Researcher: The target is thiol reductase thioredoxin from a Candidatus Bathyarchaeota archaeon: MSDVLTVVDFWHERCPWCLMLDPVINELAEEYAGKIKFVKLNVLQSLGNRKLALSYGIMGTPTLVFFCAGRIVGQAVGFMPKENLKKILNDMLQRHRDCIEKSTPLEI

The starting antibody Fv, numbered sequentially along its heavy (H:) and light (L:) chains, is: VH: QVQLQESGAGLVKPSETLSLTCGVAGGSIRGASWSWIRQPPGKGLEWIGEINFDGLTLYNPSLKSRVTISVDTSKSQFSLKLSSVTAADTAVYYCARMYSGFIDDLYLGYWGQGTLVTVSS VL: DIQMTQSPSILSASVGDRVTITCRASQSIGYVLAWYQQKPGKAPTLVIYDTSTLQSGVPSRFSGTESGTEFTLTISSLQPDDFATYYCQQGSRDPTTFGQGTKLEIK

This is the structural model for those sequences.
């Protein structure tokens, strides 16, 4: 499962734009089921989460960070409508495919 | 140094609308988040709501149906309207500039002096 | 709503004393906790935010700590300027809420 594009949603409960983005993310998580793994990270829940957000340079919420095999392939800051986010997800899926293809091992 | 000053009528009749304005000096009203808090005489603090730098509002659910917070950037002011008031709305009303901890404006960094509003027939 | 319960309600102390004030959250608020000081007839002022970070200009005798959902404000050597009412605030969940206050008064 590490080969699936992973999207981490950096958020917190008192972020109005995060709350507006949630239904958009939920709809797209259904549409991209099996293709994209969606994970939420509450930046205010613990000092561990704070440290992780700092390590990725998170300066505000919401921020979506896209991973291929643990490496960042993209980032989207702020709220956007569903159609704009869908375009971003499709671009990140292409970057993820490129990332995986670049890693193809040699035959014996 | 940001300075905040509440203004408005100190006496409001029951069922009418409480209306307050907070003047902002010594800093930009743009790019900041602003809050209203109240304190009934001899009692604790109650958050009323806030307006963030994008103009998006967030209200205490207990007051949400009666509250409007707005910003007038040309006058460097933000305001509170609380409709259908009763004696229970008698309190000192404070405006505040919000303050960032780690990431977002979650605390109340700079407060106005407060203004007492009494609801009495 | 998250209830913030402060104790004690009233604390009598002398200059030079070490004092502690406790605030317990009804559920997890992470580290999103502030302390405010309010003197009679004045607005509250921010003392500590993010559990333990001192606001600019606050003396180092003030400190904040936490264990789970219990948060503590400590004044290591009480000064005359420190007699006031103290409130905690959780900023983790909407609506943001305050403790009922602790009045720190001269013995």
């Amino acid at each position: 499962m590490s080969d699936v594009l992973t999207v981490v949603d950096f958020w917190h409960e008192r972020c109005p734009w995060c709350l507006m983005l949630d239904p958009v993310i939920n709809e797209l998580a259904e549409e991209y089921a099996g293709k994209i793994k969606f994970v939420k990270l509450n930046v205010l829940q613990s000092l561990g989460n704070r440290k992780l957000a700092l390590s990725y340079g998170i300066m505000g919420t919401p921020t979506l960070v896209f991973f291929c095999a643990g490496r960042i392939v993209g980032q989207a800051v702020g709220f956007m409508p569903k159609e704009n986010l869908k375009k971003i997800l499709n671009d990140m899926l292409q970057r993820h495919r490129d990332c995986i293809e670049k890693s193809t091992p040699l035959e014996i | 140094q940001v300075q905040l000053q509440e203004s408005g009528a100190g006496l409001v009749k029951p069922s009418e609308t409480l209306s307050l304005t907070c003047g902002v000096a010594g800093g930009s009203i743009r790019g900041a988040s602003w809050s209203w808090i109240r304190q009934p005489p001899g009692k604790g603090l109650e958050w009323i709501g806030e307006i963030n730098f994008d103009g998006l509002t967030l209200y205490n659910p207990s007051l949400k149906s009666r509250v409007t917070i707005s910003v007038d950037t040309s006058k460097s002011q933000f305001s509170l309207k609380l409709s259908s008031v009763t004696a229970a709305d008698t309190a000192v009303y404070y405006c505040a500039r919000m303050y960032s901890g780690f990431i977002d404006d979650l605390y109340l960094g700079y407060w106005g002096q407060g203004t007492l509003v009494t609801v009495s027939s | 709503d998250i209830q913030m319960t402060q104790s004690p309600s009233i604390l009598s102390a002398s200059v030079g004393d070490r004092v502690t004030i406790t605030c317990r959250a009804s559920q997890s608020i992470g580290y999103v906790l502030a302390w405010y000081q309010q003197k009679p007839g004045k607005a509250p002022t921010l003392v500590i935010y993010d559990t333990s970070t001192l606001q600019s200009g606050v003396p180092s005798r003030f400190s904040g700590t936490e264990s789970g959902t219990e948060f503590t404000l400590t004044i290591s050597s009480l000064q005359p300027d420190d007699f006031a009412t103290y409130y905690c605030q959780q900023g983790s969940r909407d609506p943001t809420t305050f403790g009922q206050g602790t009045k720190l008064e001269i013995k």

Modeller: All structures and binding effects here are computed estimates that would need confirming by experiment.

Researcher: H:Leu56 in CDR-H2 rests against target Pro16, Trp17 and Met20. Does H:p.Leu56Val favour or disfavour binding?

Modeller: It is predicted to do neither, so the starting design remains the incumbent, our best so far. Valine keeps target Pro16 and Trp17 but falls short of Met20, suggesting that contact adds little.

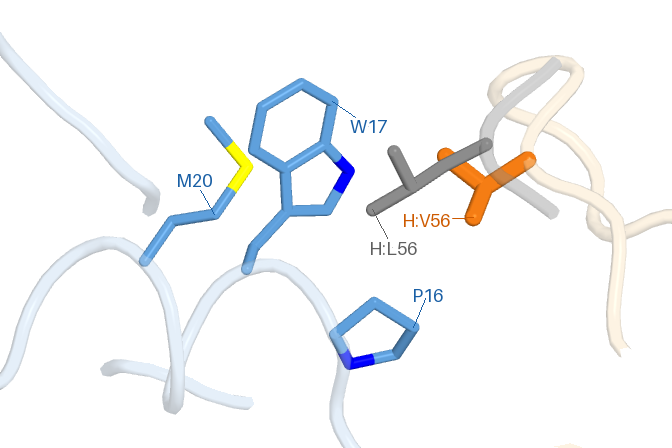
H:p.Leu56Val beside target Pro16, Trp17 and Met20, with the old side chain gray, the new one orange and target residues blue. The close-ups each come from a single predicted structure, whose polar contacts are dashed; the text follows the consensus of the predictions, so the two can differ.

Researcher: L:Arg93 in CDR-L3 lies against target Glu13 and forms a salt bridge with it. What is expected of L:p.Arg93Gly?

Modeller: Binding is likely improved, and this mutant becomes the incumbent. Glycine only grazes target Glu13 and Arg14, but Arg14 gains contact with H:Leu58 and a hydrogen bond from the H:Leu106 backbone. A smaller, more flexible residue may let the loops settle around that arginine.

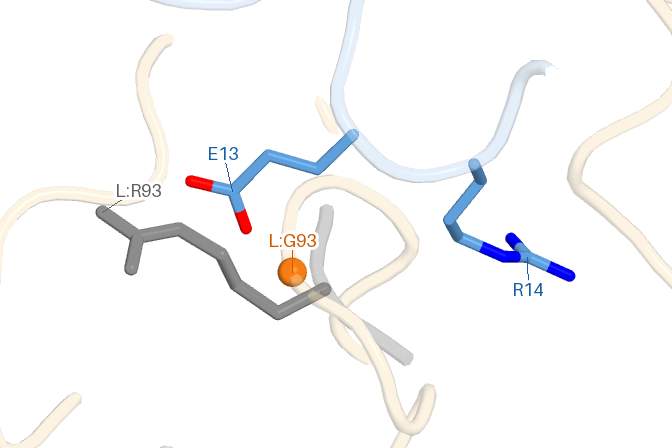
L:p.Arg93Gly with target Glu13 and Arg14.

Researcher: L:Thr96 in CDR-L3 touches target Arg14. Does L:p.Thr96Glu help, hurt or make no difference?

Modeller: It hurts predicted binding and is dropped. Glutamate adds a salt bridge to target Arg14, but H:Leu106 stops leaning on that residue. The new charge pair may disturb an arrangement worth more than the bridge.

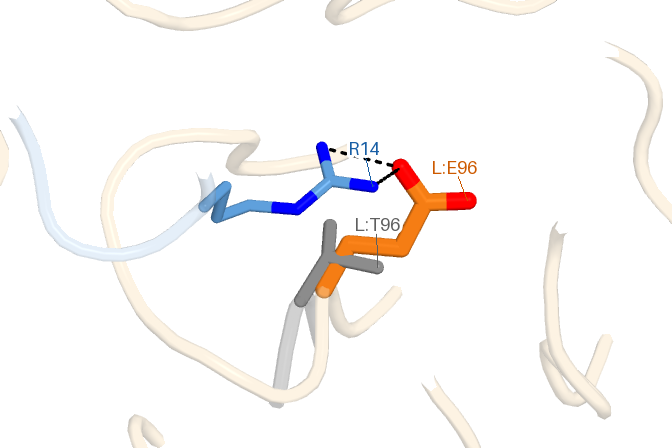
L:p.Thr96Glu with target Arg14.

Researcher: L:Ser92 in CDR-L3 just brushes target Glu13, Arg14 and Leu44. Does L:p.Ser92Arg alter recognition?

Modeller: Modelled recognition is about the same, so serine stays. Arginine reaches target Glu13, Leu44 and Gln45, forming a salt bridge with Glu13, while H:Leu106 loses its packing against target Arg14. Gain and loss may cancel.

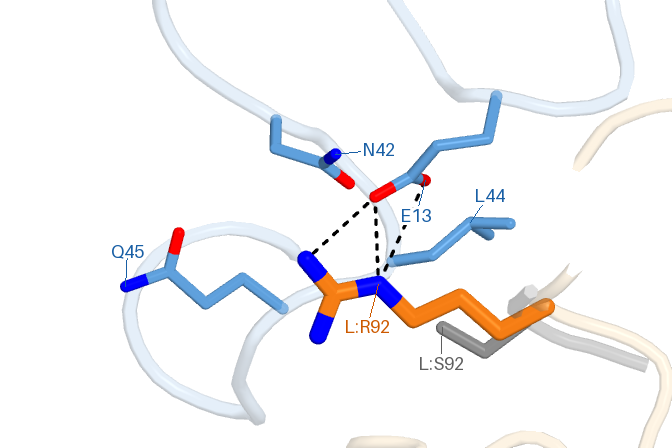
L:p.Ser92Arg with target Glu13, Asn42, Leu44 and Gln45.

Researcher: H:Leu58 in CDR-H2 sits against target Arg14 and Pro16. Does H:p.Leu58Phe weaken or strengthen binding?

Modeller: It greatly weakens predicted binding, and the incumbent stands. Phenylalanine keeps target Pro16 but loses Arg14, although H:Ile103 picks up target Thr61. The rigid ring probably fits this space less well than leucine's branched chain.

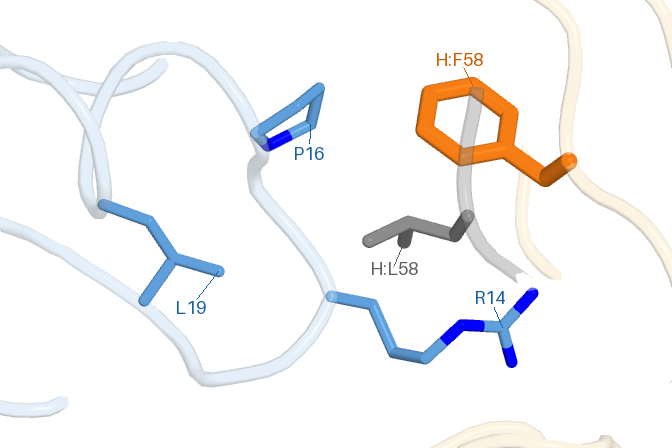
H:p.Leu58Phe with target Arg14, Pro16 and Leu19.

Researcher: H:Asp104 in CDR-H3 touches target His12 and hydrogen-bonds to it and to Thr61. L:Tyr31 in CDR-L1 hydrogen-bonds to the target's Val43 backbone and lies across Leu44, Ser46, Leu47 and Arg50. Does H:p.Asp104Gly/L:p.Tyr31Arg favour or disfavour binding?

Modeller: It strongly disfavours binding in the prediction, and neither edit is kept. No reliable bound arrangement emerges, so new contacts cannot be described. Glycine cannot make aspartate's side-chain hydrogen bonds, and arginine might repel target Arg50, but the two effects cannot be separated.

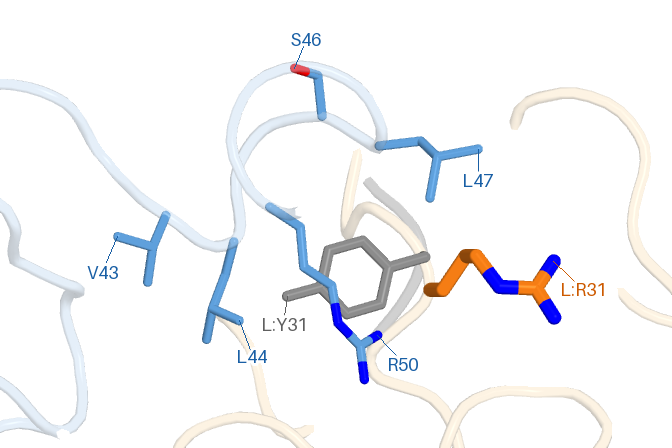
L:p.Tyr31Arg with target Val43, Leu44, Ser46, Leu47 and Arg50.

Researcher: L:Asp94 in CDR-L3 has only glancing contact with target Glu13 and Arg14. How should L:p.Asp94Leu compare with the incumbent?

Modeller: Binding is expected to improve, and this mutant takes over as incumbent. The leucine's backbone hydrogen-bonds to target Glu13. Since that bond does not use the side chain, the benefit may come from removing a negative charge near the glutamate, letting the loop approach.

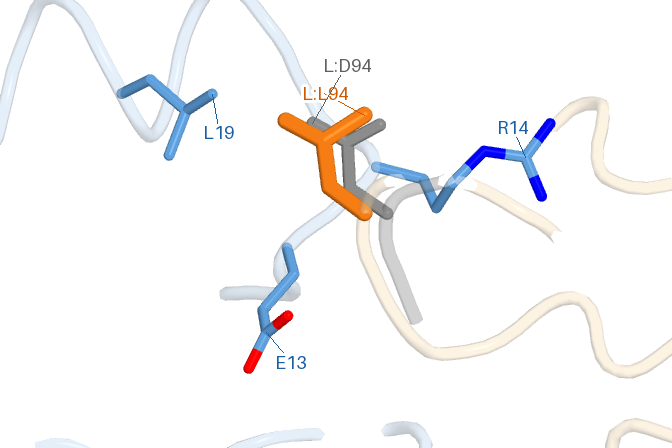
L:p.Asp94Leu with target Glu13, Arg14 and Leu19.

Researcher: H:Leu106 in CDR-H3 nestles against target Arg14 and Leu44, and its backbone hydrogen-bonds to Arg14. Is H:p.Leu106Tyr helpful, harmful or neutral?

Modeller: Very harmful to computed binding, so leucine stays. Tyrosine still touches the same residues, but the backbone bond disappears, and H:Asp104 loses its hold on target His12 and Thr61. The larger ring seems to displace neighbouring parts of the loop.

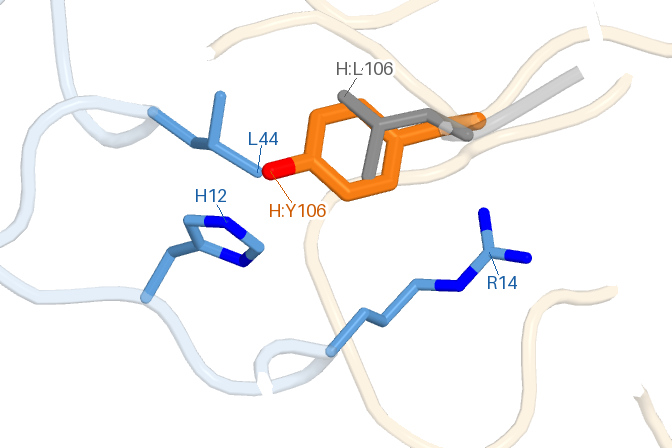
H:p.Leu106Tyr with target His12, Arg14 and Leu44.

Researcher: Back at H:Leu58, which contacts target Arg14 and Pro16, does H:p.Leu58Gln affect recognition?

Modeller: Predicted recognition is compromised, and the edit is set aside. Glutamine hardly reaches target Pro16. L:Leu94 gains contact with target Arg14, but L:Thr96 loses it, and H:Leu56 parts from target Met20. A polar amide is probably a poor substitute for leucine's hydrophobic surface here.

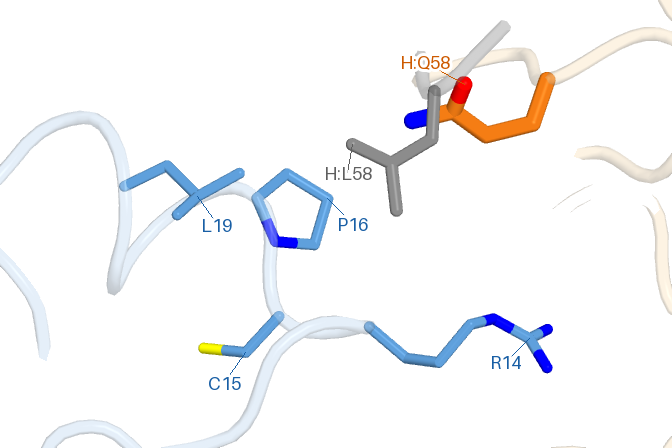
H:p.Leu58Gln with target Arg14, Cys15, Pro16 and Leu19.

Researcher: The incumbent's L:Thr96 still touches target Arg14. Does L:p.Thr96Tyr weaken or strengthen binding?

Modeller: It sharply weakens modelled binding, so threonine stays. Tyrosine hydrogen-bonds to target Arg14, and the light chain gains contacts elsewhere. However, H:Glu50 loses its salt bridge to that arginine, and H:Asp54 lets go of target Trp17. The bulk appears to shift the antibody at the expense of CDR-H2.

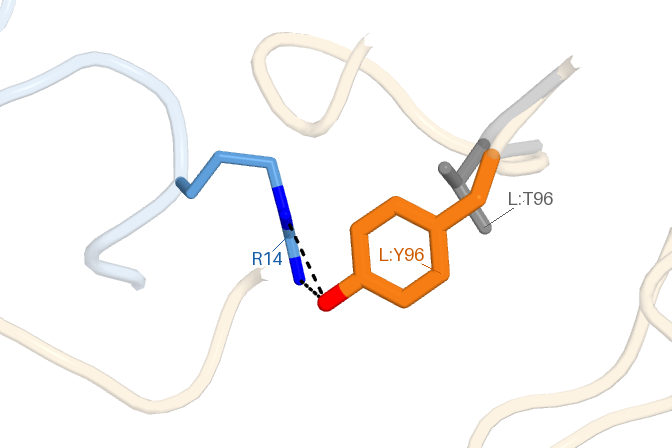
L:p.Thr96Tyr with target Arg14, the old binder superimposed on the new pose.

Researcher: H:Asp105 in CDR-H3 merely skims target Arg14. Does H:p.Asp105Leu favour or disfavour binding?

Modeller: It is predicted to disfavour binding heavily, and the incumbent holds. Leucine finds no lasting target contact, and L:Tyr31 slips away from target Leu44 and Ser46. Direct contacts hardly explain so large an effect. Aspartate may support the loop's shape or complement the nearby arginine's charge.

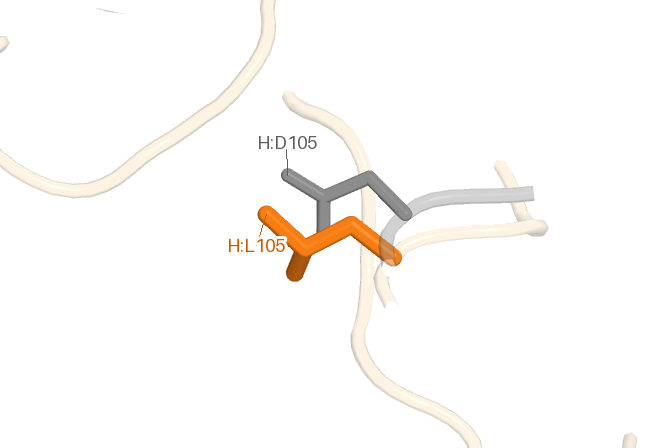
H:p.Asp105Leu, with no target residue near enough to draw.

Researcher: H:Asp54 in CDR-H2 lies against target Trp17 and hydrogen-bonds to it. What is expected of H:p.Asp54Tyr?

Modeller: Binding is expected to be severely impaired, so aspartate stays. Tyrosine still touches target Trp17, but hydrogen-bonds to the backbone of target Thr61 instead. This suggests that a short acceptor suited to tryptophan's ring NH matters more than added aromatic surface.

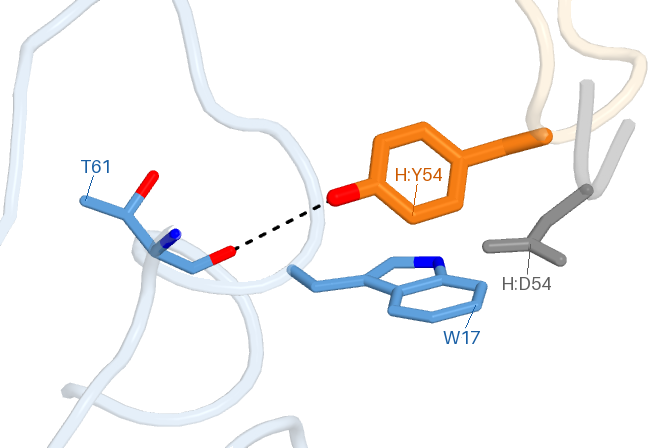
H:p.Asp54Tyr with target Trp17 and Thr61.

Researcher: H:Leu106 contacts target Arg14 and Leu44, with its backbone bond to Arg14, and L:Val32 in CDR-L1 also meets that Leu44. Does H:p.Leu106Tyr/L:p.Val32Tyr help, hurt or do neither?

Modeller: It hurts predicted binding badly, and both edits are dropped. The complex is too uncertain to read contacts from. The heavy-chain edit was already very unfavourable alone, so the second tyrosine offers no evident rescue, and its own effect is unknown.

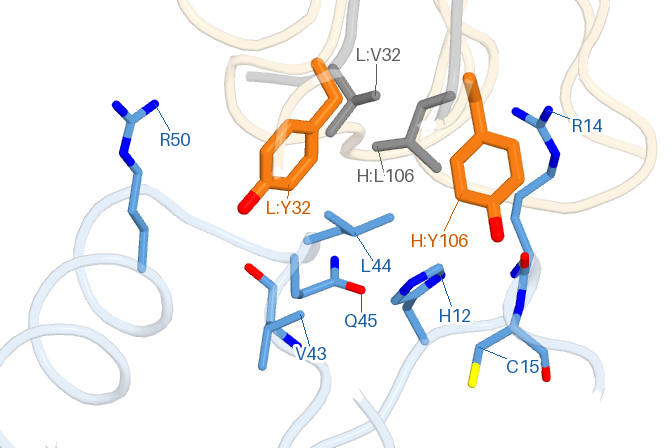
H:p.Leu106Tyr/L:p.Val32Tyr overlaid on the earlier design's pose, with target His12, Arg14, Cys15, Val43, Leu44, Gln45 and Arg50.

Researcher: H:Phe102 in CDR-H3 leans on target Arg50 and Leu54. Does H:p.Phe102Ile change recognition?

Modeller: Computed recognition is seriously compromised, so phenylalanine remains. Isoleucine keeps target Arg50 but misses Leu54, and neighbouring H:Ile103 loses target Gly60. Hydrophobicity alone seems insufficient: the ring's reach and flat face probably suit this target helix.

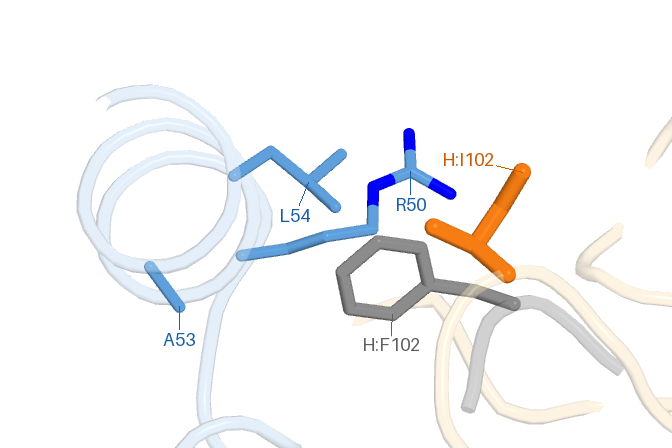
H:p.Phe102Ile with target Arg50, Ala53 and Leu54.

Researcher: L:Tyr31 hydrogen-bonds to the target's Val43 backbone and covers Leu44, Ser46, Leu47 and Arg50, while L:Ser92 now rests on target Leu44. Does L:p.Tyr31Ala/L:p.Ser92Gly weaken or strengthen binding?

Modeller: It strengthens predicted binding, making this mutant the incumbent. The alanine's backbone hydrogen-bonds to target Arg50, while glycine only brushes target Glu13, Arg14 and Leu44. L:Ser28 gains a hydrogen bond to the target's Gln45 backbone, and H:Ile103 reaches target Thr61, though H:Asp104 sits less snugly against target His12. Smaller side chains may let CDR-L1 move closer, but neither edit can be credited alone.

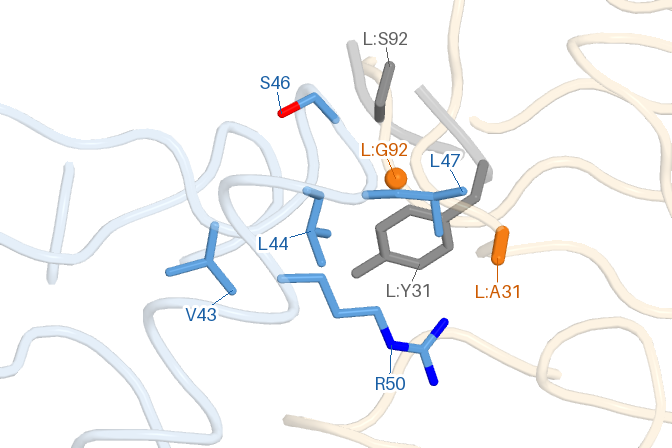
L:p.Tyr31Ala/L:p.Ser92Gly with target Val43, Leu44, Ser46, Leu47 and Arg50.

Researcher: In this incumbent, H:Leu58 still meets target Arg14 and Pro16. Does H:p.Leu58Phe favour or disfavour binding here?

Modeller: It again strongly disfavours modelled binding and is not kept. This time the ring touches target Arg14, Pro16 and Leu19. H:Asn52 gains target Pro16 and H:Asp104 settles back against target His12, but L:Thr96 loses target Arg14. Both phenylalanine mutants disturb packing around that arginine, which may outweigh their added contacts.

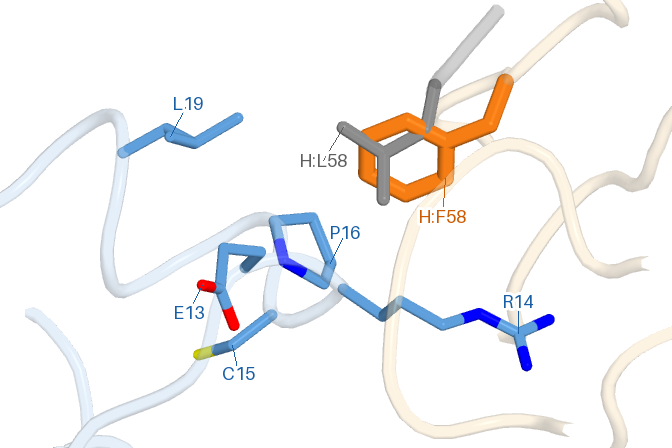
H:p.Leu58Phe with target Glu13, Arg14, Cys15, Pro16 and Leu19.

Researcher: H:Asp105 remains at the fringe of target Arg14. How should H:p.Asp105Glu compare with the incumbent?

Modeller: Binding is predicted to be impaired, so aspartate stays. Glutamate makes no persistent target contact, and the contacts leave the result unexplained. Since it retains the charge and leucine did not, yet both lose, aspartate's length probably matters as well as its polarity.

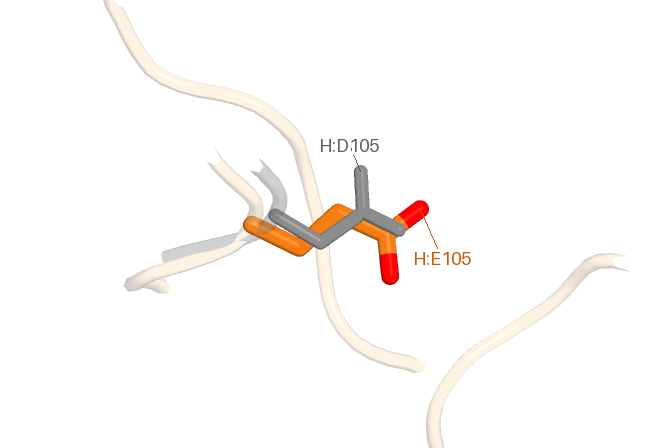
H:p.Asp105Glu, with no target residue within drawing range.

Researcher: H:Asp54 touches and hydrogen-bonds to target Trp17, and L:Leu94 now lies against target Arg14. Is H:p.Asp54Tyr/L:p.Leu94Lys helpful, harmful or neutral?

Modeller: Very harmful to predicted binding, leaving the incumbent in place. The mutant has no trustworthy placement on the target. The tyrosine edit was strongly unfavourable alone and could account for this. Lysine might also repel target Arg14, but its effect is not isolated.

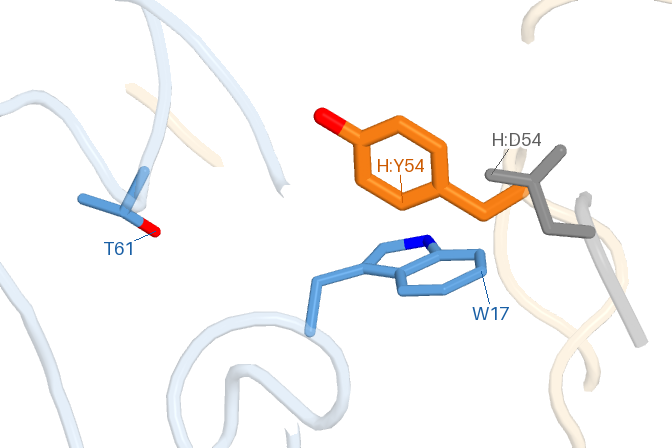
H:p.Asp54Tyr with target Trp17 and Thr61.

Researcher: Which design is best overall?

Modeller: The one carrying L:p.Tyr31Ala/L:p.Ser92Gly/L:p.Arg93Gly/L:p.Asp94Leu. It is predicted to bind far better than the start, with moderate confidence in its interface. Its sequence is: VH: QVQLQESGAGLVKPSETLSLTCGVAGGSIRGASWSWIRQPPGKGLEWIGEINFDGLTLYNPSLKSRVTISVDTSKSQFSLKLSSVTAADTAVYYCARMYSGFIDDLYLGYWGQGTLVTVSS VL: DIQMTQSPSILSASVGDRVTITCRASQSIGAVLAWYQQKPGKAPTLVIYDTSTLQSGVPSRFSGTESGTEFTLTISSLQPDDFATYYCQQGGGLPTTFGQGTKLEIK

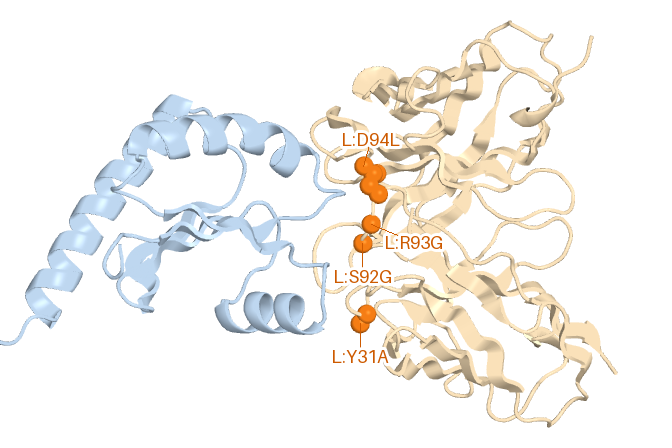
The whole final complex, with the target pale blue, the binder pale orange and side chains that differ from the start as orange spheres.

Researcher: What does this target want from a binder?

Modeller: The predictions favour a close fit around target Arg14: a salt bridge from H:Glu50, backbone hydrogen bonds from H:Leu106 and L:Gly91, and modestly sized side chains at H:Leu58, H:Leu106, L:Leu94 and L:Thr96. Beside target Trp17, they favour the short acceptor H:Asp54 and either leucine or valine at H:56.

In CDR-H3, they favour aromatic H:Phe102 against target Arg50 and Leu54, and aspartate at H:105 despite its scant contact. The modelled interface also uses hydrophobic H:Ile103 against target Val43 and Met59 to Thr61, H:Asp104 bonded to target His12 and Thr61, and L:Asp50 paired with target Arg50, although none of these is varied alone.

In the light chain, they favour small residues at L:31 and L:92 taken together, glycine at L:93 and leucine over aspartate at L:94. They argue against aromatic bulk at H:54, H:58, H:106 and L:96, glutamine at H:58, and salt bridges gained at the cost of packing around target Arg14.